Student: What is the starting design, and how does it sit on its target?

The target is a glutaredoxin domain-containing protein from Actinomycetota, possibly just one domain of it: MSAVEIEFYWRPGCGFCSALHRPLAASGLPVREINIWDDPAGAARVREIADGTETVPTVVVGERTFVNPSWAEVEAAYKAETA

The binder is a nanobody, numbered sequentially along its chain: QVQLQESGGGLVQPGGSLRLSCAASGRTISGYAMGWFRQAPGKGREFVASIRSFYGSTDYTDSVKGRFTISRDNAKNTMYLQMNNLKPEDTATYYCARALSYLGLRSPDAYLHWGQGTQVTVSS

The predicted pose of the binder on its target:
């Protein structure tokens, strides 16, 4: 009964963000969607993950982090974290 | 734990306006979808409006579309419902809620955290 939620870091105008968001939103999984242009702490979190860049989409599932993942990678990570 | 507290309800004449606030504490609303529901005596909770985090997309039940506006101020950890041109049928207890996901936002079942409610009465 983990309280795991998917952290989805994005910014306006990001085409890869929109592409990943579609299956994520349709999945019904718990998610927090952080716009890094409006959230300095979120931008800093992305820089920690993406080697100093603000590359998005960036996803966190528990202790697993991903830069520009596929939906399949995110879904698999969520299942592994909640198994 | 997130705690949600509504305010701004009251008695208003038909055609009047009210602005409801939903102040959150304990946890942020930033990054989560939020919703407003209402419940008249003897009825279930009815969807009024929702606002998503991704691009701030909004949704409204048909009977309030064009009259009510949902908004949020993440810096103040607060969501709002501006209600204009109020009608007697808008009389209800209004509840705010925080969703964990984006599926089924018109259903109360999508929301796990709820406020205690604020009364809106529209009467001459």
């Amino acid at each position: 009964m983990s309280a795991v939620e998917i952290e989805f870091y994005w910014r306006p105008g990001c085409g890869f963000c929109s592409a990943l968001h579609r299956p994520l939103a349709a999945s019904g999984l718990p998610v927090r969607e952080i716009n890094i242009w409006d959230d300095p702490a979120g931008a800093a979190r992305v820089r920690e993950i993406a080697d100093g860049t603000e590359t998005v989409p960036t996803v966190v599932v528990g202790e697993r982090t991903f830069v520009n993942p596929s939906w399949a990678e995110v879904e698999a990570a969520y299942k592994a974290e909640t198994a | 734990q997130v705690q949600l507290q509504e305010s701004g309800g009251g008695l208003v004449q038909p055609g009047g306006s009210l602005r409801l606030s939903c102040a959150a504490s304990g946890r942020t609303i930033s990054g989560y979808a939020m919703g407003w529901f209402r419940q008249a005596p003897g009825k279930g909770r009815e969807f009024v409006a929702s606002i998503r985090s991704f691009y701030g997309s909004t949704d409204y039940t048909d009977s309030v579309k064009g009259r009510f506006t949902i908004s949020r101020d993440n810096a103040k950890n607060t969501m709002y419902l501006q209600m204009n041109n109020l009608k007697p049928e808008d009389t209800a207890t209004y509840y705010c809620a925080r969703a964990l996901s984006y599926l089924g936002l018109r259903s109360p079942d999508a929301y796990l955290h709820w406020g205690q409610g604020t009364q809106v009465t529209v009467s001459s």

Tutor: All structures here are models, and every effect on binding is computed from them rather than measured. In CDR1, the binder's Ser30 and Gly31 make backbone hydrogen bonds to the target's Arg32 and Glu33, while Tyr32 meets Glu5 and Arg32. In CDR2, Phe54 and Tyr55 lie around the target's Trp10. In CDR3, Leu100 pairs backbones with the target's Val31, and Tyr102 rests against helix residues His21 and Ala25.

Student: The first candidate has T28S, F54Y and S101T. Thr28 grazes the target's Arg32, Phe54 packs against Phe8, Trp10 and His21, and Ser101 hydrogen-bonds to the Gly28 backbone. What happens?

Tutor: Affinity is expected to stay about the same, so the starting design remains the template, our best so far. Tyr54 keeps the aromatic packing, though the backbone bond to the target's Glu33 goes, and Thr101 touches Gly28 without bonding. These seem conservative substitutions.

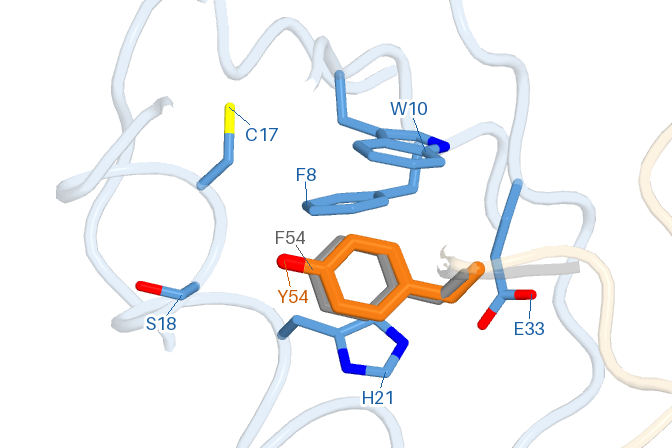
F54Y near the target's Phe8, Trp10 and His21, with the old side chain gray, the new one orange and target residues blue. Only one of the repeated predictions is pictured each time, with dashes for its possible hydrogen bonds; the text goes by what most predictions agree on, which may be fewer bonds.

Student: What about F54V, A99P and L103S? Phe54 sits in that aromatic cluster, Ala99 has no steady contact, and Leu103 leans on the target's Gly28.

Tutor: They are expected to reduce affinity sharply, and no reliable pose emerges. Valine probably cannot cover what a ring covers, though proline could also distort CDR3.

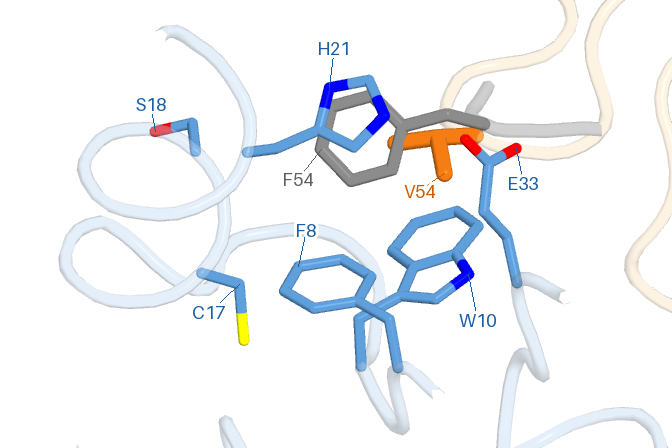
F54V beside the target's Phe8, Trp10 and His21.

Student: And G31K, Y32R and S101Q? Gly31 pairs with the target's Glu33 backbone, Tyr32 bonds to Glu5 and lies along Arg32, and Ser101 bonds to Gly28.

Tutor: This candidate is expected to reduce affinity greatly, leaving its placement uncertain. Arginine might suit the target's Glu5, but would put like charge beside Arg32, and lysine may crowd the backbone pairing.

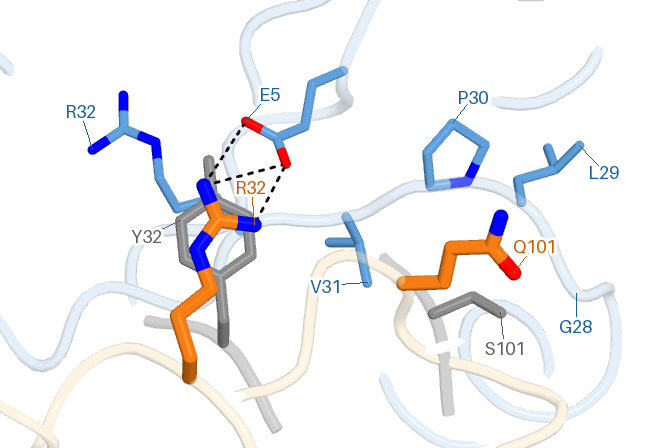
Y32R and S101Q with the target's Glu5, Gly28 and Arg32.

Student: Suppose G31K comes with Y102E and L103N. Besides Gly31's pairing, that involves Tyr102, which touches the target's His21 and Ala25 and bonds to Glu33, and Leu103 at Gly28.

Tutor: A large reduction in affinity is expected, with no dependable pose. Glutamate gives up the ring and may repel the target's Glu33, but the edits cannot be judged separately.

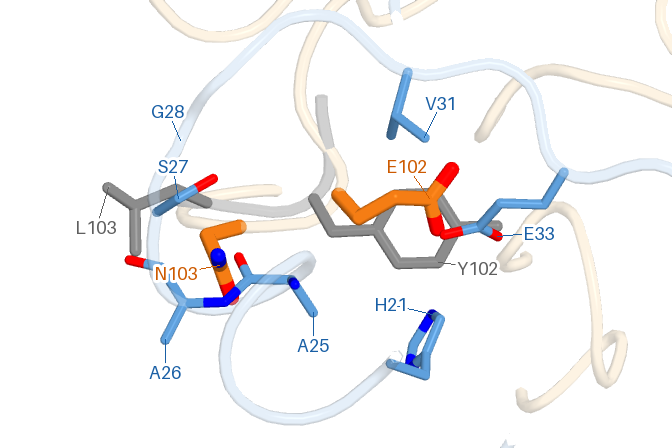
Y102E and L103N near the target's His21, Ala25 and Glu33, laid onto the earlier design's pose.

Student: How do F54Y, G56I and S101T fare? Phe54 is in the aromatic cluster, Gly56 has no steady contact, and Ser101 bonds to the target's Gly28.

Tutor: They are expected to enhance affinity, and this becomes the template. Tyr54 adds packing on the target's Glu33, while Thr101 only brushes Gly28 and Leu29. The binder's Ser30 gains a hydrogen bond to Asp39, Ser53 switches from Glu33's backbone to its side chain, and Tyr102 loses its bond there. Ile56 makes no steady contact. Since the other two edits appeared in the neutral first candidate, it may help by restraining CDR2, but it is not tested alone.

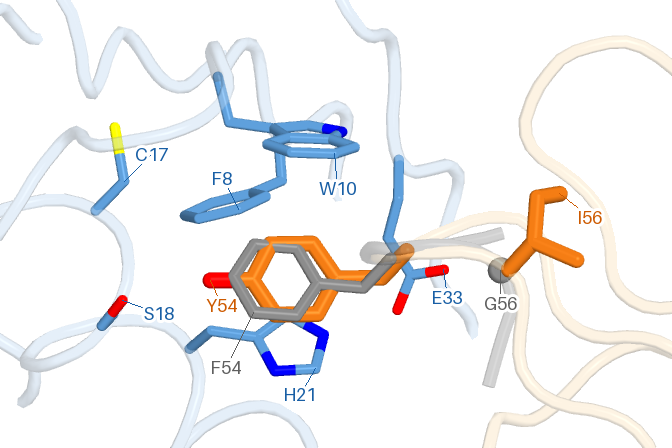
F54Y and G56I with the target's Phe8, Trp10, His21 and Glu33.

Student: Next come G31Y, Y32N and Y102F. Gly31 still pairs with the target's Glu33, Tyr32 meets Glu5 and Arg32, and Tyr102 packs against His21, Ala25 and Glu33.

Tutor: Together they are expected to reduce affinity severely, and the model finds no convincing pose. Bulk at 31, the lost ring at 32 or the missing hydroxyl at 102 could each contribute.

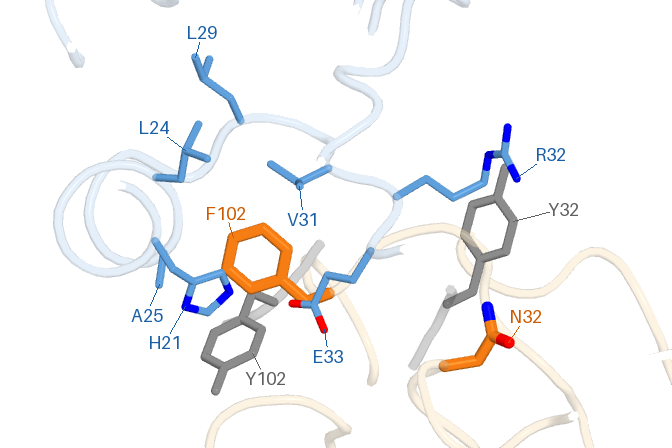
Y102F and Y32N with the target's His21, Ala25 and Arg32.

Student: What does L103N do alone? In this template, Leu103 lies against the target's Ala25 and Ala26.

Tutor: It is expected to enhance affinity, and is carried forward. Asn103 hydrogen-bonds to the backbone of the target's Ala25. An amide can satisfy an exposed carbonyl near a helix end, which probably suits this spot better than leucine's hydrophobic contact.

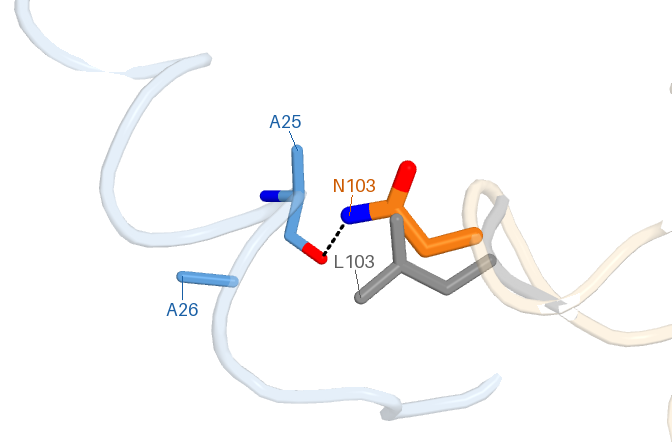
L103N beside the target's Ala25 and Ala26.

Student: Now consider Y54F, I56G and N103S. Tyr54 sits in the cluster and here also bonds to the target's Ser18, Ile56 has no steady contact, and Asn103 bonds to Ala25.

Tutor: The combination is expected to reduce affinity substantially. Phe54 still packs in the cluster, but Ser103 only skims the target's Ala25, Ala26 and Gly28, and the binder's Leu100 loses its backbone pairing with Val31. Serine may be too short to replace asparagine, and glycine may loosen CDR2.

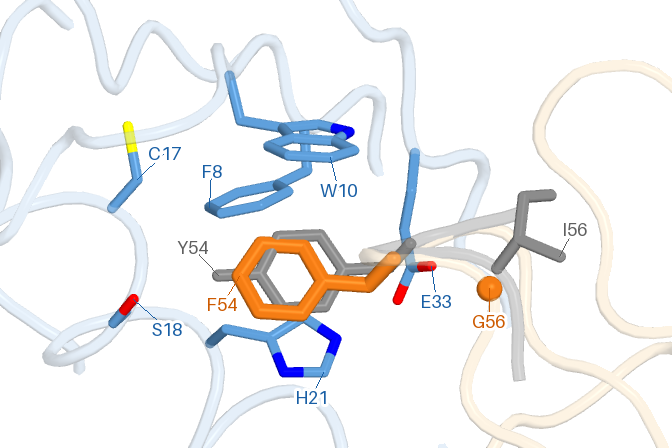
Y54F and I56G with the target's Phe8, Trp10, Ser18 and His21.

Student: And Y54F by itself, changing just the residue that packs in the cluster and bonds to the target's Ser18?

Tutor: Affinity is expected to be essentially unchanged, and the template keeps Tyr54. Phe54 packs against the target's Phe8, Trp10, His21 and Glu33 without the Ser18 bond. The hydroxyl seems dispensable, which points to I56G, N103S or the combination for the previous loss.

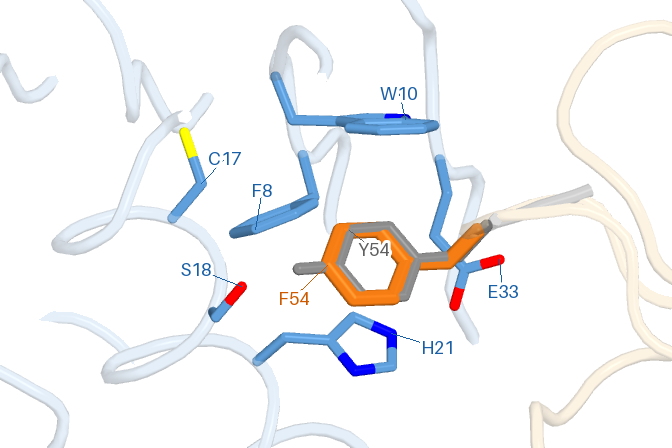
Y54F among the target's Phe8, Trp10, Ser18 and His21.

Student: Take T28I, S53D and L100T. Thr28 grazes the target's Arg32, Ser53 bonds to Glu33, and Leu100 packs on Pro30 while pairing with Val31.

Tutor: These are expected to reduce affinity heavily, with no trustworthy pose. Aspartate would face the target's negatively charged Glu33, and threonine offers Pro30 less hydrophobic surface. Either is a plausible cause.

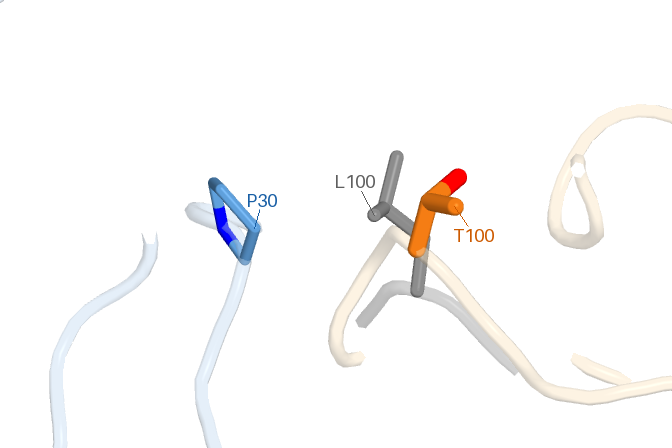
L100T next to the target's Pro30.

Student: What of T28Q, Y55S and T101F? Thr28 and Thr101 touch the target only lightly, while Tyr55 packs against its Trp10 and Pro12 and bonds to the Gly13 backbone.

Tutor: A steep drop in affinity is expected, and the binder has no well-defined placement. Serine probably can neither cover the target's rings nor reach Gly13, although bulk at 101 may also interfere.

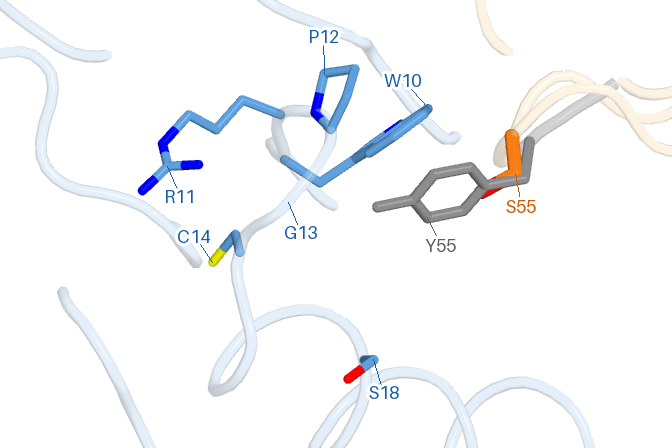
Y55S near the target's Trp10, Pro12 and Gly13.

Student: Then T28I, S53N and Y55D, replacing the residues at the target's Arg32, at Glu33, and at Trp10, Pro12 and Gly13?

Tutor: This set is expected to reduce affinity greatly, without a settled pose. Aspartate puts a charge where a ring lay on largely nonpolar surface, and asparagine may be too large for position 53.

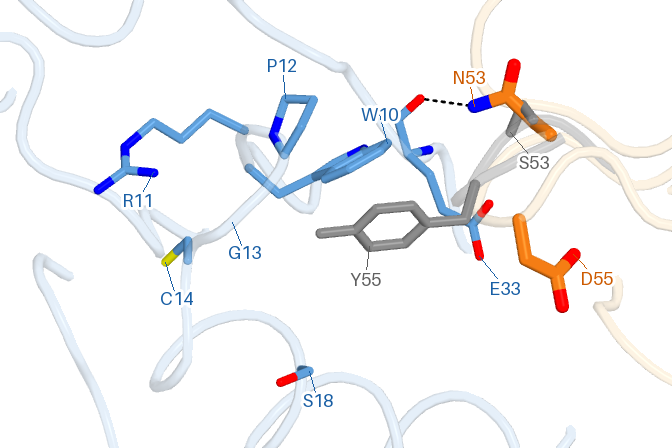
Y55D and S53N with the target's Trp10, Pro12 and Glu33.

Student: How about S30K, S53N and Y55W? Ser30's backbone bonds to the target's Arg32, Ser53 bonds to Glu33, and Tyr55 spans Trp10 to Gly13.

Tutor: Here too the edits are expected to reduce affinity by a wide margin, and no pose is reliable. Tryptophan is aromatic but bulkier, and lacks tyrosine's hydroxyl. S53N recurs, however, and lysine could be repelled by the target's Arg32, so the cause is open.

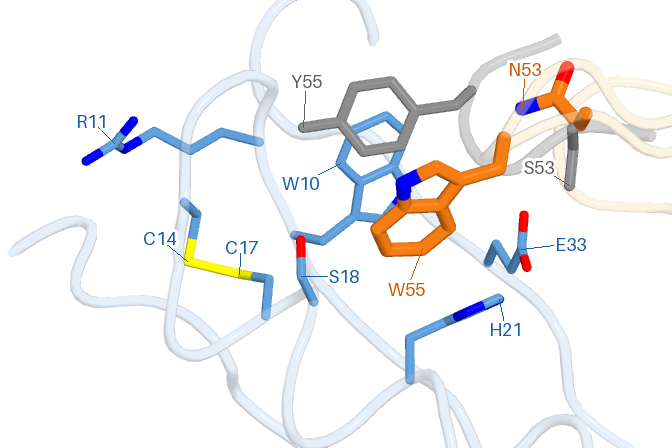
Y55W and S53N with the target's Trp10, Ser18 and Glu33.

Student: Another candidate has R52K, S53A and L112K. Arg52 and Leu112 have no steady contacts, and Ser53 bonds to the target's Glu33.

Tutor: It is expected to enhance affinity, and becomes the template with all three edits. Ala53 lightly touches the target's Trp10 and Glu33, Lys112 grazes Ala3, and Lys52 has no steady contact. The bonds from Ser53 to Glu33 and from Tyr54 to Ser18 disappear, as does Tyr102's packing on Glu33. The contacts don't explain the gain, though they suggest position 53 can do without a hydrogen bond.

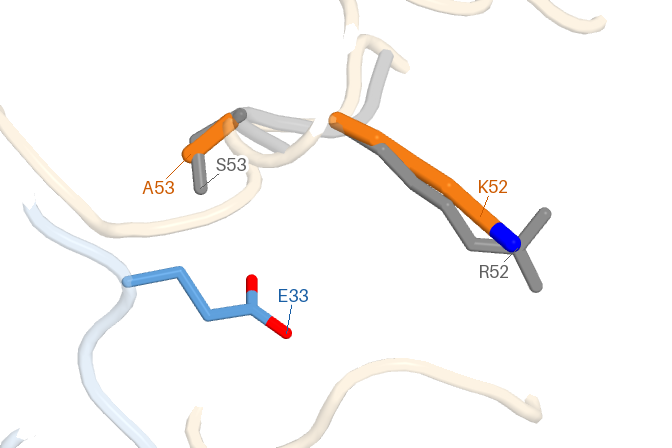
S53A and R52K with the target's Glu33.

Student: What follows from Y55G, L100A and T101V? Tyr55 covers the target's Trp10 and Pro12, Leu100 pairs with Val31, and Thr101 brushes Gly28, Leu29 and Val31.

Tutor: They are expected to reduce affinity drastically, leaving the pose unresolved. Glycine removes all of Tyr55's side-chain contacts, a likely cost, and trimming Leu100 may add to it.

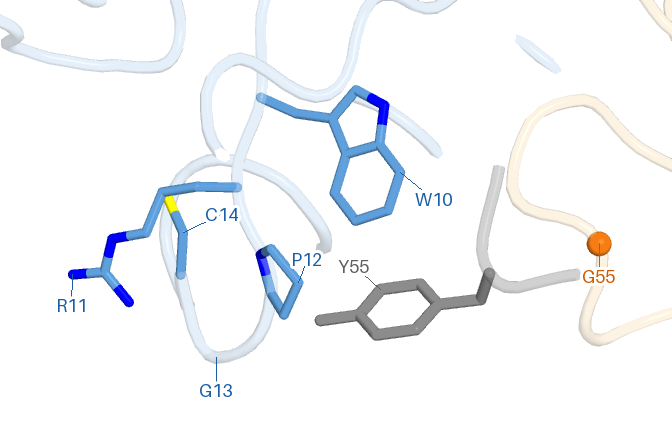
Y55G near the target's Trp10, Pro12 and Gly13, laid onto the earlier design's pose.

Student: And Y54V, A99W and L100V? Tyr54 is in the cluster, Ala99 has no steady contact, and Leu100 pairs with the target's Val31.

Tutor: A major reduction in affinity is expected, with no credible pose. As with the earlier valine at 54, the missing ring is suspect, but tryptophan at 99 might also disrupt CDR3.

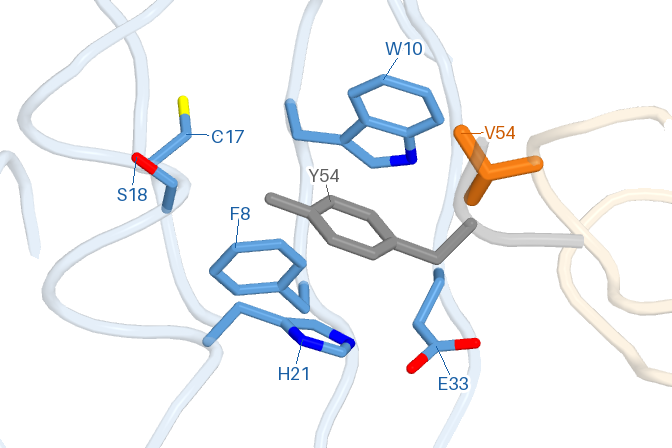
Y54V by the target's Phe8, Trp10 and His21, laid onto the earlier design's pose.

Student: What about G31P, L100I and Y102F? Gly31 and Leu100 pair with the target's Glu33 and Val31, and Tyr102 rests on His21 and Ala25.

Tutor: This candidate is expected to reduce affinity sharply, and cannot be placed with confidence. Proline has no backbone NH and restricts the loop, so it may spoil the pairing with the target's Glu33. The other edits could matter too.

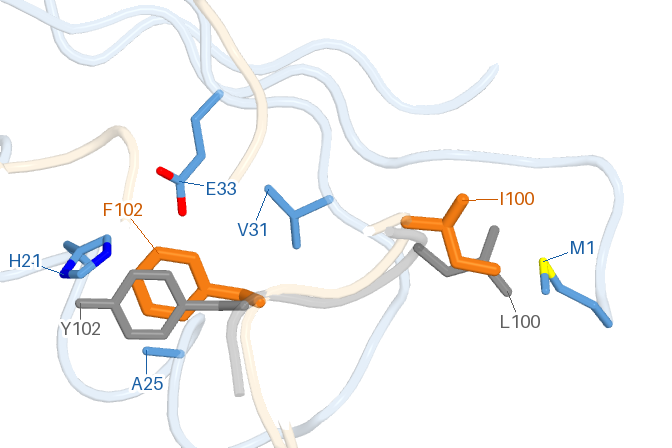
Y102F and L100I with the target's His21, Ala25 and Val31.

Student: What does Y54D do alone, where Tyr54 packs against the target's Phe8, Trp10, His21 and Glu33?

Tutor: It is expected to reduce affinity greatly, and no dependable pose remains. Aspartate loses the aromatic surface and brings negative charge near the target's Glu33. Given the results with phenylalanine, tyrosine and valine, this site appears to need a ring.

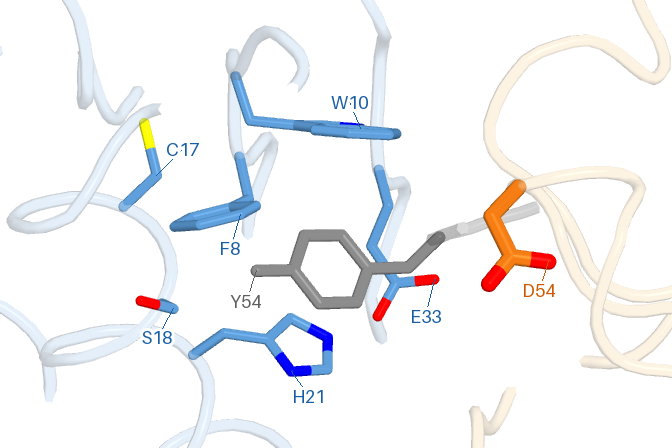
Y54D among the target's Phe8, Trp10, His21 and Glu33, laid onto the earlier design's pose.

Student: And Y102F alone, with Tyr102 lying on the target's His21 and Ala25?

Tutor: Losing just that hydroxyl is expected to reduce affinity severely, with no reliable pose. The contacts don't explain it, since Tyr102 shows no hydrogen bond to the target in this template, although it bonded to Glu33 at the start. This edit may have been enough to account for both earlier candidates containing it.

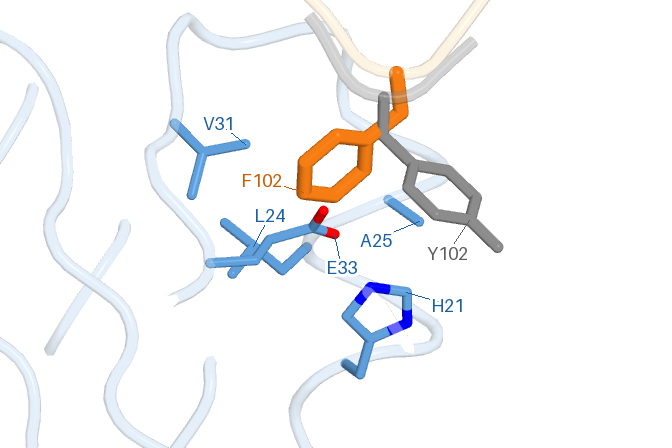
Y102F beside the target's His21, Ala25 and Glu33.

Student: Which design is best overall?

Tutor: The template carrying R52K, S53A, F54Y, G56I, S101T, L103N and L112K. Its interface is confidently modelled, and it is expected to enhance affinity greatly over the start: QVQLQESGGGLVQPGGSLRLSCAASGRTISGYAMGWFRQAPGKGREFVASIKAYYISTDYTDSVKGRFTISRDNAKNTMYLQMNNLKPEDTATYYCARALTYNGLRSPDAYKHWGQGTQVTVSS

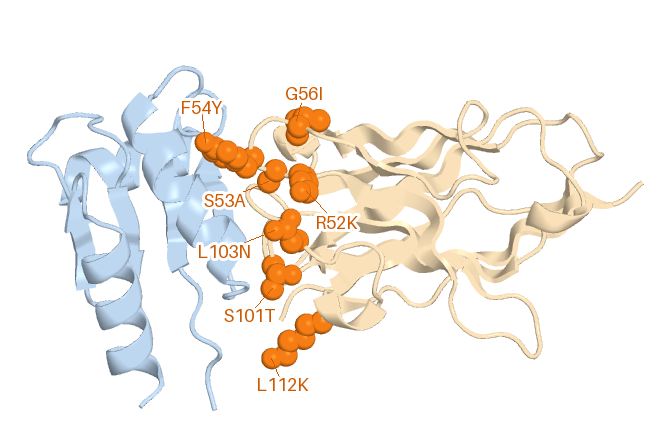
The final complex, with the target pale blue, the binder pale orange and side chains that differ from the start as orange spheres.

Student: So what does this target want from a binder?

Tutor: The predictions favor phenylalanine or tyrosine at binder position 54, against the target's Phe8, Trp10 and His21, tyrosine specifically at 102, against His21 and Ala25, and asparagine at 103, bonding to the Ala25 backbone. Single edits support those choices.

Combined edits give less certain support for keeping the binder's Gly31 and Leu100, which pair with the target's strand at Glu33 and Val31, Tyr32 at Glu5 and Arg32, and Tyr55 at Trp10, Pro12 and Gly13. The same goes for a small residue at 53 and isoleucine at 56. The predictions weigh against removing the interface rings, placing acidic side chains near the target's Glu33, and putting bulk or proline at binder position 31.